The target is DarP, a dual-action ribosomal maturation protein from Gammaproteobacteria.

Target sequence: MTDEIPESERPSKTAVKKEMQVLQQLGEKLVKLSNNELAKITIHDEHLIEALSTARKLTSREALRRQLQYIGKLMRGIDLTEIEAGLAKREEGQREQAQQFHRLELLRDELAETGIGAIEKALNVYPHGDRQRLRQLVMQIDKDAQAKKPPAAKRKLFQYLKELQAAKPAD

Starting minibinder, 65 residues: MNLDPQEKELLEAIKKAFDNGDEEEQKEAIEAFKEAMPSTREHVLFGLREEGYADVADKLIKELQ

Structure prediction before any mutation:
């Protein structure tokens, strides 16, 4: 006979509900992955593989909600170590990319608002940047705005800053 | 990010609507975004940020609230 678990260690009804909410959130993350991203995560449980495939094909939000509850139930009975590690690695990569895009947008917006006066700041960040190219883009942004044209130069400036970031030395 | 054809179509419609400044096109694009599946919405939002449309992405997130 196994000893009973001490009363202080028994999971409460609230703790079980919170566990299921966490599992449903993990399932949601898996369903939102692209096919390529999901393929990078090792999943051994055949029922979970099938349940994820079904969820990704659903077109009804109510059906998806029910399927996510089922996925959470399946995940309670399996080892989630590889799933959690794969999701964590992806989330860190996404966070780093989002921070990079945000920095590019802030610089673009400063160039658009301050104009030529912000070009030296941009060249401090990207010394390999072309000063004349930046000046032309900044001046064209003002022209587009005054003519009430679509912001083509502002979009081009963002793409140029992306090119500069991609060409930046690793250190 | 590689978007499937439906996702790319939605992304391009959103970009066009907001670049043109047409309120009716924007309303239609917002509704199409709101009707999309959660995975499609996440992929389109990332695509918008990747192409420098973070202001549009933020507006779309507000429309879901």
């Amino acid at each position: 006979m196994t000893d009973e678990i001490p009363e202080s260690e028994r999971p409460s009804k609230t703790a079980v509900k919170k566990e299921m909410q966490v599992l449903q959130q993990l399932g949601e993350k898996l369903v939102k992955l692209s096919n390529n991203e999901l393929a990078k995560i090792t999943i051994h449980d055949e029922h979970l593989i099938e349940a994820l495939s079904t969820a990704r094909k659903l077109t009804s939000r109510e059906a998806l909600r029910r399927q996510l509850q089922y996925i959470g139930k399946l995940m309670r009975g399996i080892d989630l170590t590889e799933i959690e590690a794969g999701l964590a690695k992806r989330e860190e990569g996404q966070r780093e990319q989002a921070q990079q895009f945000h920095r590019l947008e802030l610089l673009r917006d400063e160039l658009a608002e301050t104009g030529i006066g912000a070009i030296e700041k941009a060249l401090n960040v990207y010394p390999h940047g072309d000063r004349q190219r930046l000046r032309q883009l900044v001046m064209q942004i003002d022209k587009d705005a005054q003519a009430k044209k679509p912001p083509a130069a502002k979009r081009k400036l963002f793409q140029y800053l992306k090119e500069l970031q991609a060409a930046k030395p690793a250190d | 990010m590689n978007l499937d054809p439906q996702e790319k179509e939605l992304l391009e419609a959103i970009k066009k609507a907001f670049d043109n400044g047409d309120e009716e096109e924007q309303k239609e694009a917002i509704e199409a975004f709101k009707e999309a599946m959660p995975s499609t919405r996440e992929h389109v939002l990332f695509g918008l940020r990747e192409e420098g449309y973070a202001d549009v992405a933020d507006k779309l997130i507000k429309e879901l609230q």

All structures and binding effects here are computed, not measured.

What impact do the binder substitutions N2→E, E35→N and E50→R have on predicted binding? Negligible, most likely, so the starting design remains our reference. Like the glutamate it replaces, R50 in helix 3 rests against target F101 and keeps a backbone hydrogen bond with K162, though it brings positive charge near that lysine. E2 grazes target N36, while N35 loses a faint contact with target R61.

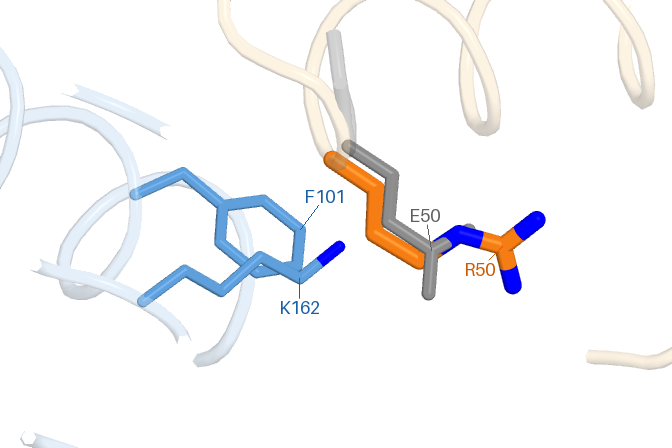
E50→R beside target F101 and K162, with the old side chain gray, the new one orange and target residues blue. Throughout, dashed lines are the polar contacts of just the one model drawn; the text counts only contacts that most of the models share.

Does combining N2→E, E50→R and K59→E strengthen or weaken the modelled complex? It does neither. E2 now hydrogen-bonds with target S34 and N36, to no evident benefit. R50 preserves the old contacts, and position 59 has no lasting partner with either charge.

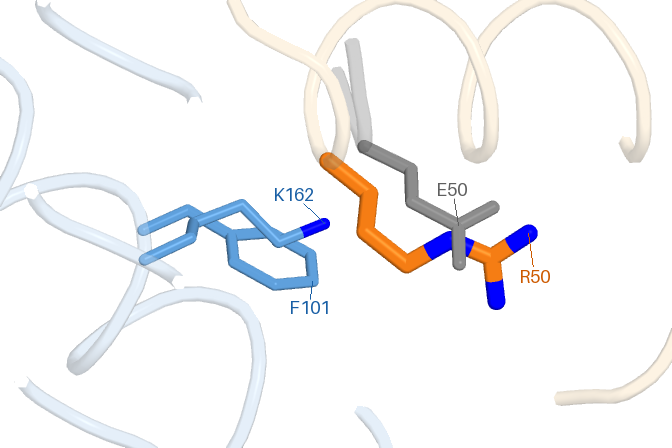
E50→R with target F101 and K162.

Is L11→F with H43→D harmful or helpful? Harmful, the prediction suggests. H43 in helix 3 normally hydrogen-bonds to the backbone of target K32, which a short, negative aspartate may fail to do. L11 has no steady target contact, but extra bulk could disturb the binder's fold. The mutant cannot be placed reliably, so both ideas are inferences.

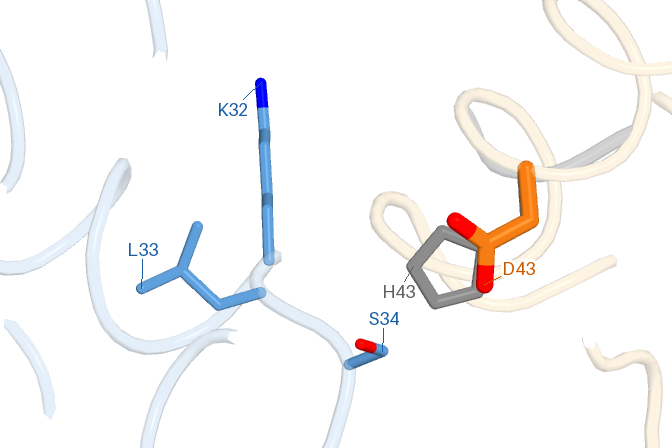
H43→D overlaid on the reference pose, near target K32, L33 and S34.

How does the mutant with E35→Q and H43→M bind? More weakly than the reference, by prediction, and in an uncertain position. Methionine cannot reproduce histidine's hydrogen bond to target K32. That seems a likelier cause than altering E35, which only brushes target R61.

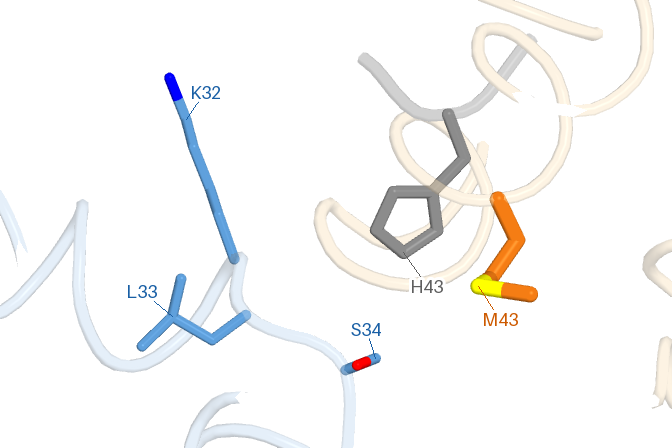
H43→M beside target K32, L33 and S34.

What is the impact of A36→Q and E50→Y on computed binding? Negative, most likely. In the reference, loop residue A36 makes a backbone hydrogen bond with target R61, and E50 lies against target F101. Larger side chains might crowd either spot, but the mutant's placement is too doubtful to tell.

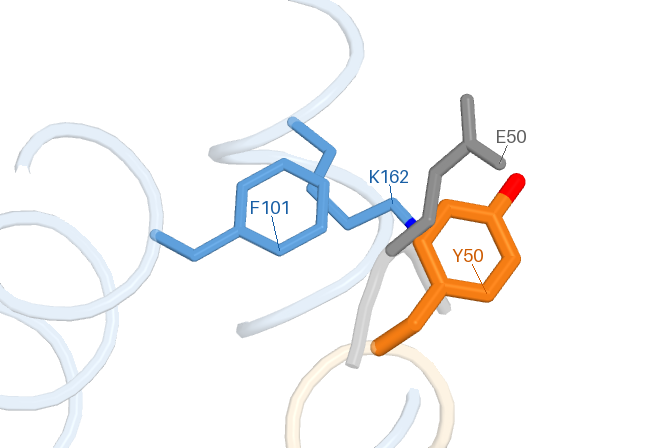
E50→Y beside target F101 and K162.

Do P5→I, M37→E and H43→N strengthen or weaken the predicted complex? They weaken it, leaving no dependable pose. M37 normally nestles against target L58, T59 and L64, a largely greasy patch where a charge would plausibly be costly. P5 has no steady contact to lose, and the effect of changing H43, the partner of target K32, cannot be separated out.

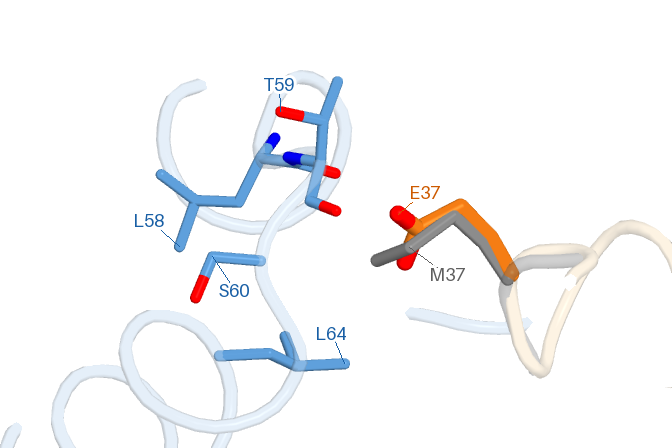
M37→E overlaid on the reference pose, near target L58, T59, S60 and L64.

Are S39→E, G52→F and A54→R harmful or helpful? Apparently harmful, with no convincing modelled arrangement. In the reference, S39 touches target K32, A54 skims target E105, and G52 makes backbone hydrogen bonds with target R108 and R155. Glycine lets a loop turn tightly and approach closely, so bulky residues at and near it may not fit.

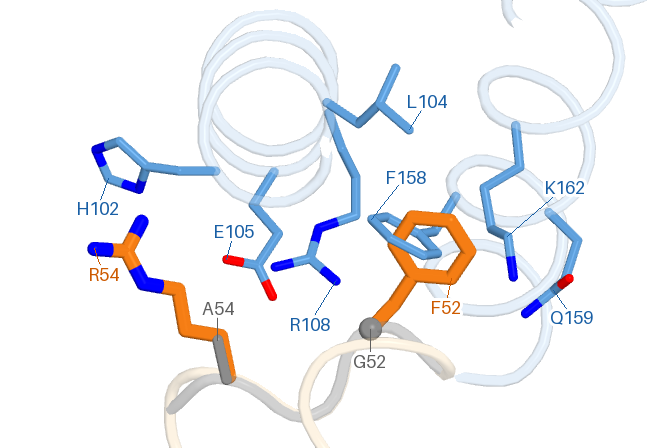
G52→F and A54→R overlaid on the reference pose, with target residues including E105, R108, F158 and K162.

How does the mutant carrying R49→K and E50→L compare? It is predicted to bind about as the reference does. K49 keeps light contacts with target F101 and F158 but loses one with E105. L50 leans on target Q97 and F101 and retains the backbone bond with K162, suggesting that position 50 needs no charge.

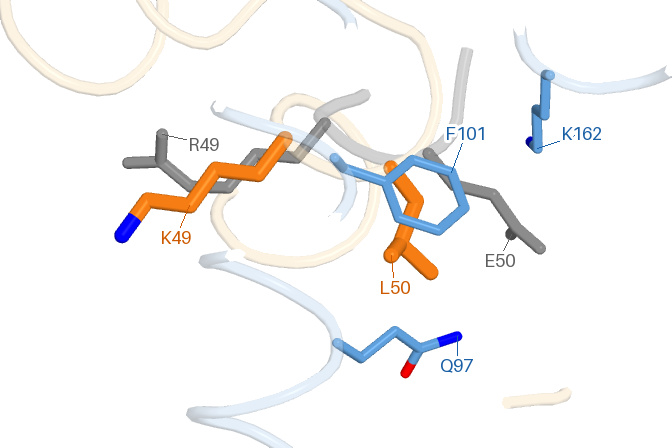
E50→L and R49→K near target Q97, F101 and K162.

What effect do M37→Q, H43→Y and D55→Q have on predicted binding? A negative one, most likely. Glutamine is more polar than the methionine facing target L58 and L64, and tyrosine may be too large beside target K32. D55 has only a glancing contact with target R155 to lose. Without a trustworthy pose, the blame stays shared.

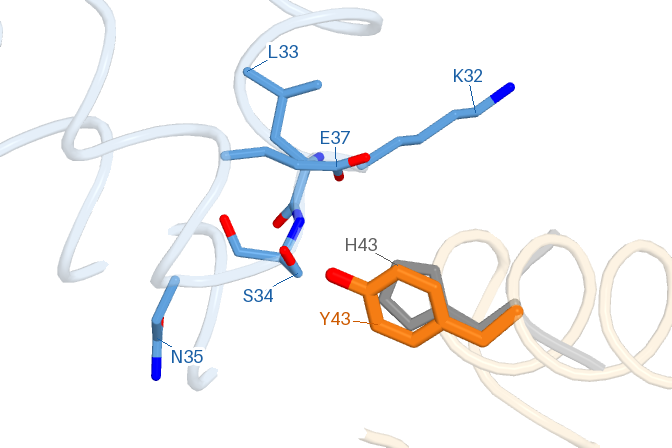
H43→Y overlaid on the reference pose, near target K32, L33, S34, N35 and E37.

Does S39→I with Y53→Q strengthen or weaken the computed complex? It weakens it, and the binder's position becomes unclear. Branched isoleucine may crowd target K32 where serine fits, while glutamine removes the aromatic ring lying against target R155. Either could account for the loss.

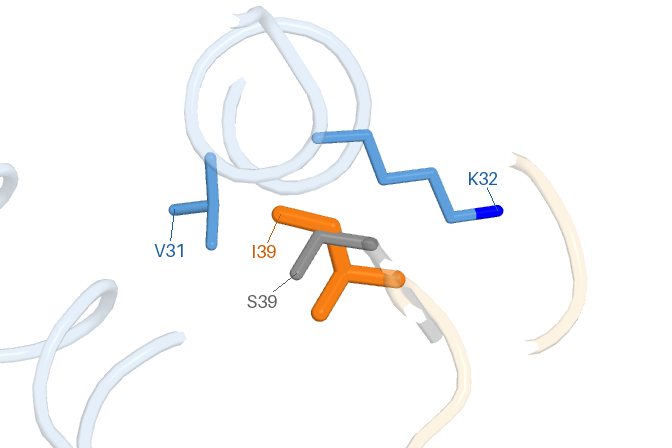
S39→I beside target V31 and K32.

Is E50→R with A54→G harmful or helpful? Very helpful, the prediction says, and this mutant becomes the reference. At the start of helix 4, G54 makes a backbone hydrogen bond with target E105, which alanine hardly reaches. Losing a methyl group may allow a closer approach. R50 keeps the same partners and appears in earlier neutral mutants, so glycine is the likelier contributor, though it is not tested alone.

The interface also shifts elsewhere. Binder D4 and E7 gain salt bridges with target K32, and binder M1 meets target Q94. Meanwhile, binder K34, M37 and P38 let go of target R61, T59 and L64, respectively.

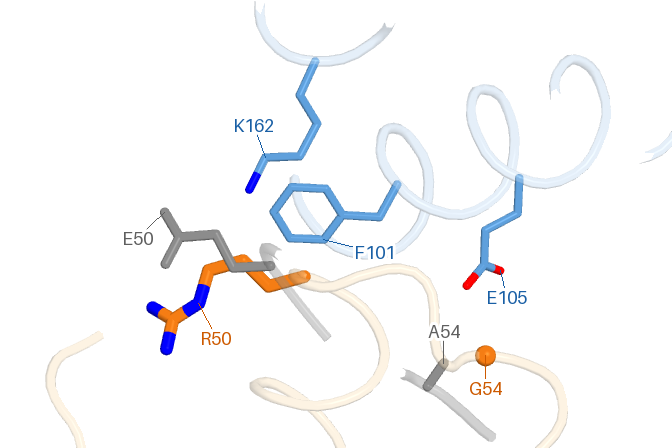
E50→R and A54→G with target F101, E105 and K162.

How does a mutant with F46→D, R50→F and G54→N bind? Far more weakly than the new reference, by prediction, and without a reliable pose. Aspartate replaces a ring that spans target Q94, Q97 and F101, and asparagine may obstruct the close approach to target E105. Both are plausible causes, although the new ring at binder position 50 could contribute too.

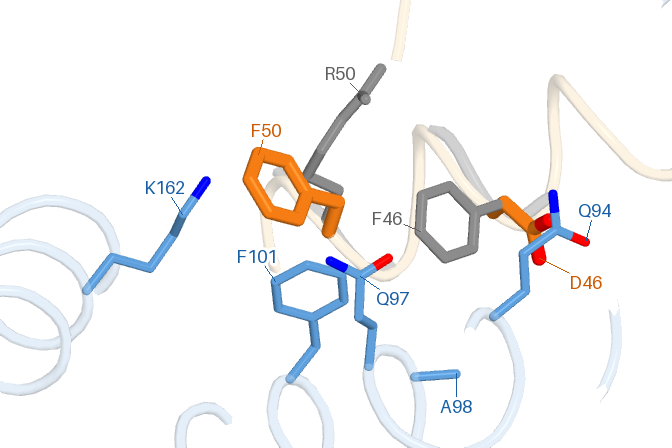
R50→F and F46→D overlaid on the reference pose, near target Q94, Q97, A98, F101 and K162.

What impact do N2→E and D4→N have on modelled binding? Negative, most likely. Position 2 makes no lasting contact before or after, but neutral N4 gives up the salt bridge with target K32 and merely grazes it. Binder M37 also loses target L64. The missing charge pair is the simplest explanation.

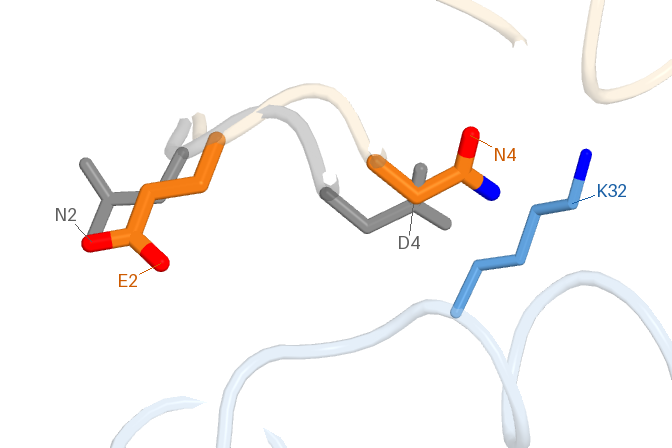
D4→N and N2→E with target K32.

Do S39→A, H43→N and R50→E strengthen or weaken the predicted complex? They strengthen it, and all three carry forward into the reference. Where H43 now only rests against target K32, N43 hydrogen-bonds to that residue's backbone and to target R90, a job suited to an amide that both donates and accepts. A39 loses serine's hydrogen bond with target E28 but stays against E28 and K32, and the restored E50 keeps arginine's contacts. Binder M37 gains target L68, while binder M1 leaves target Q94.

N43 is an appealing, unproven explanation. Its presence here suggests that the earlier H43→N mutant suffered from its other substitutions or its different background.

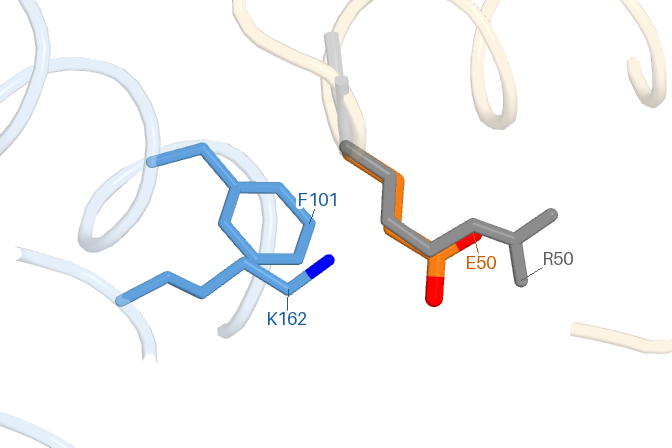
R50→E beside target F101 and K162.

Are L11→I, F46→N and E50→F harmful or helpful? Very harmful, going by the prediction. N46 only brushes target Q94, abandoning Q97 and F101. Binder T40 and N43 also lose their hydrogen bonds with target K32, and N43 its bond with target R90. Since F50 keeps the usual contacts and position 11 stays off the interface, losing the ring at 46 is the leading suspect.

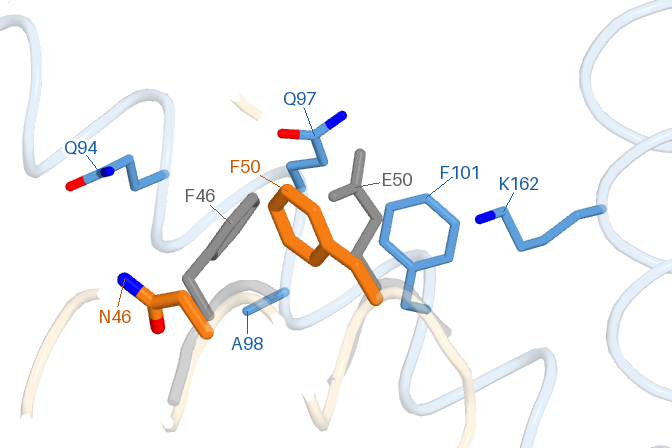
E50→F and F46→N near target Q94, Q97, A98, F101 and K162.

How does the mutant with D19→Q and R49→I compare? It is predicted to bind far more weakly than the reference, in a different pose. Neutral Q19 in helix 1 loses the salt bridge with target R155. Position 49 trades light contacts with target A98, F101, E105 and F158 for packing against E91, Q94 and R95. Either substitution could drive the move.

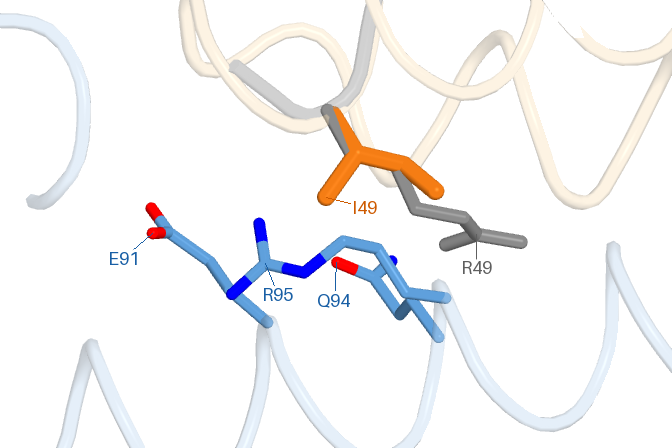
R49→I near target E91, Q94 and R95, with the reference binder overlaid on the new pose.

The best design overall carries S39→A, H43→N and A54→G, with position 50 back at glutamate. It has a confidently modelled interface and is predicted to bind far better than the start.

Final sequence: MNLDPQEKELLEAIKKAFDNGDEEEQKEAIEAFKEAMPATRENVLFGLREEGYGDVADKLIKELQ

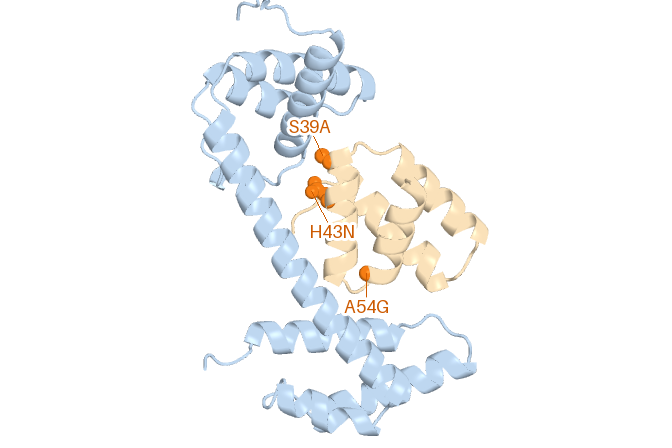
The final complex, with the target pale blue, the binder pale orange and side chains that differ from the start as orange spheres.

So what does DarP want from a binder? Around target K32, the predictions favor acidic binder residues at 4 and 7, a small side chain at 39, and a compact amide at 43 that also reaches target R90. They favor hydrophobic M37 against target L64 and L68, and aromatic F46 against target Q94, Q97 and F101. Target R155 pairs with the binder's acidic D19 and aromatic Y53, while glycines at 52 and 54 offer backbone hydrogen bonds to target R108 and E105.

Binder position 50 appears forgiving, accepting glutamate, arginine or leucine, though aromatic residues there occur only in losing mutants. Because substitutions come in groups, each preference is an inference. Still, the predictions argue against neutralizing D4 or D19, making position 37 polar, removing the rings at 46 or 53, or adding bulk at 39, 52 or 54.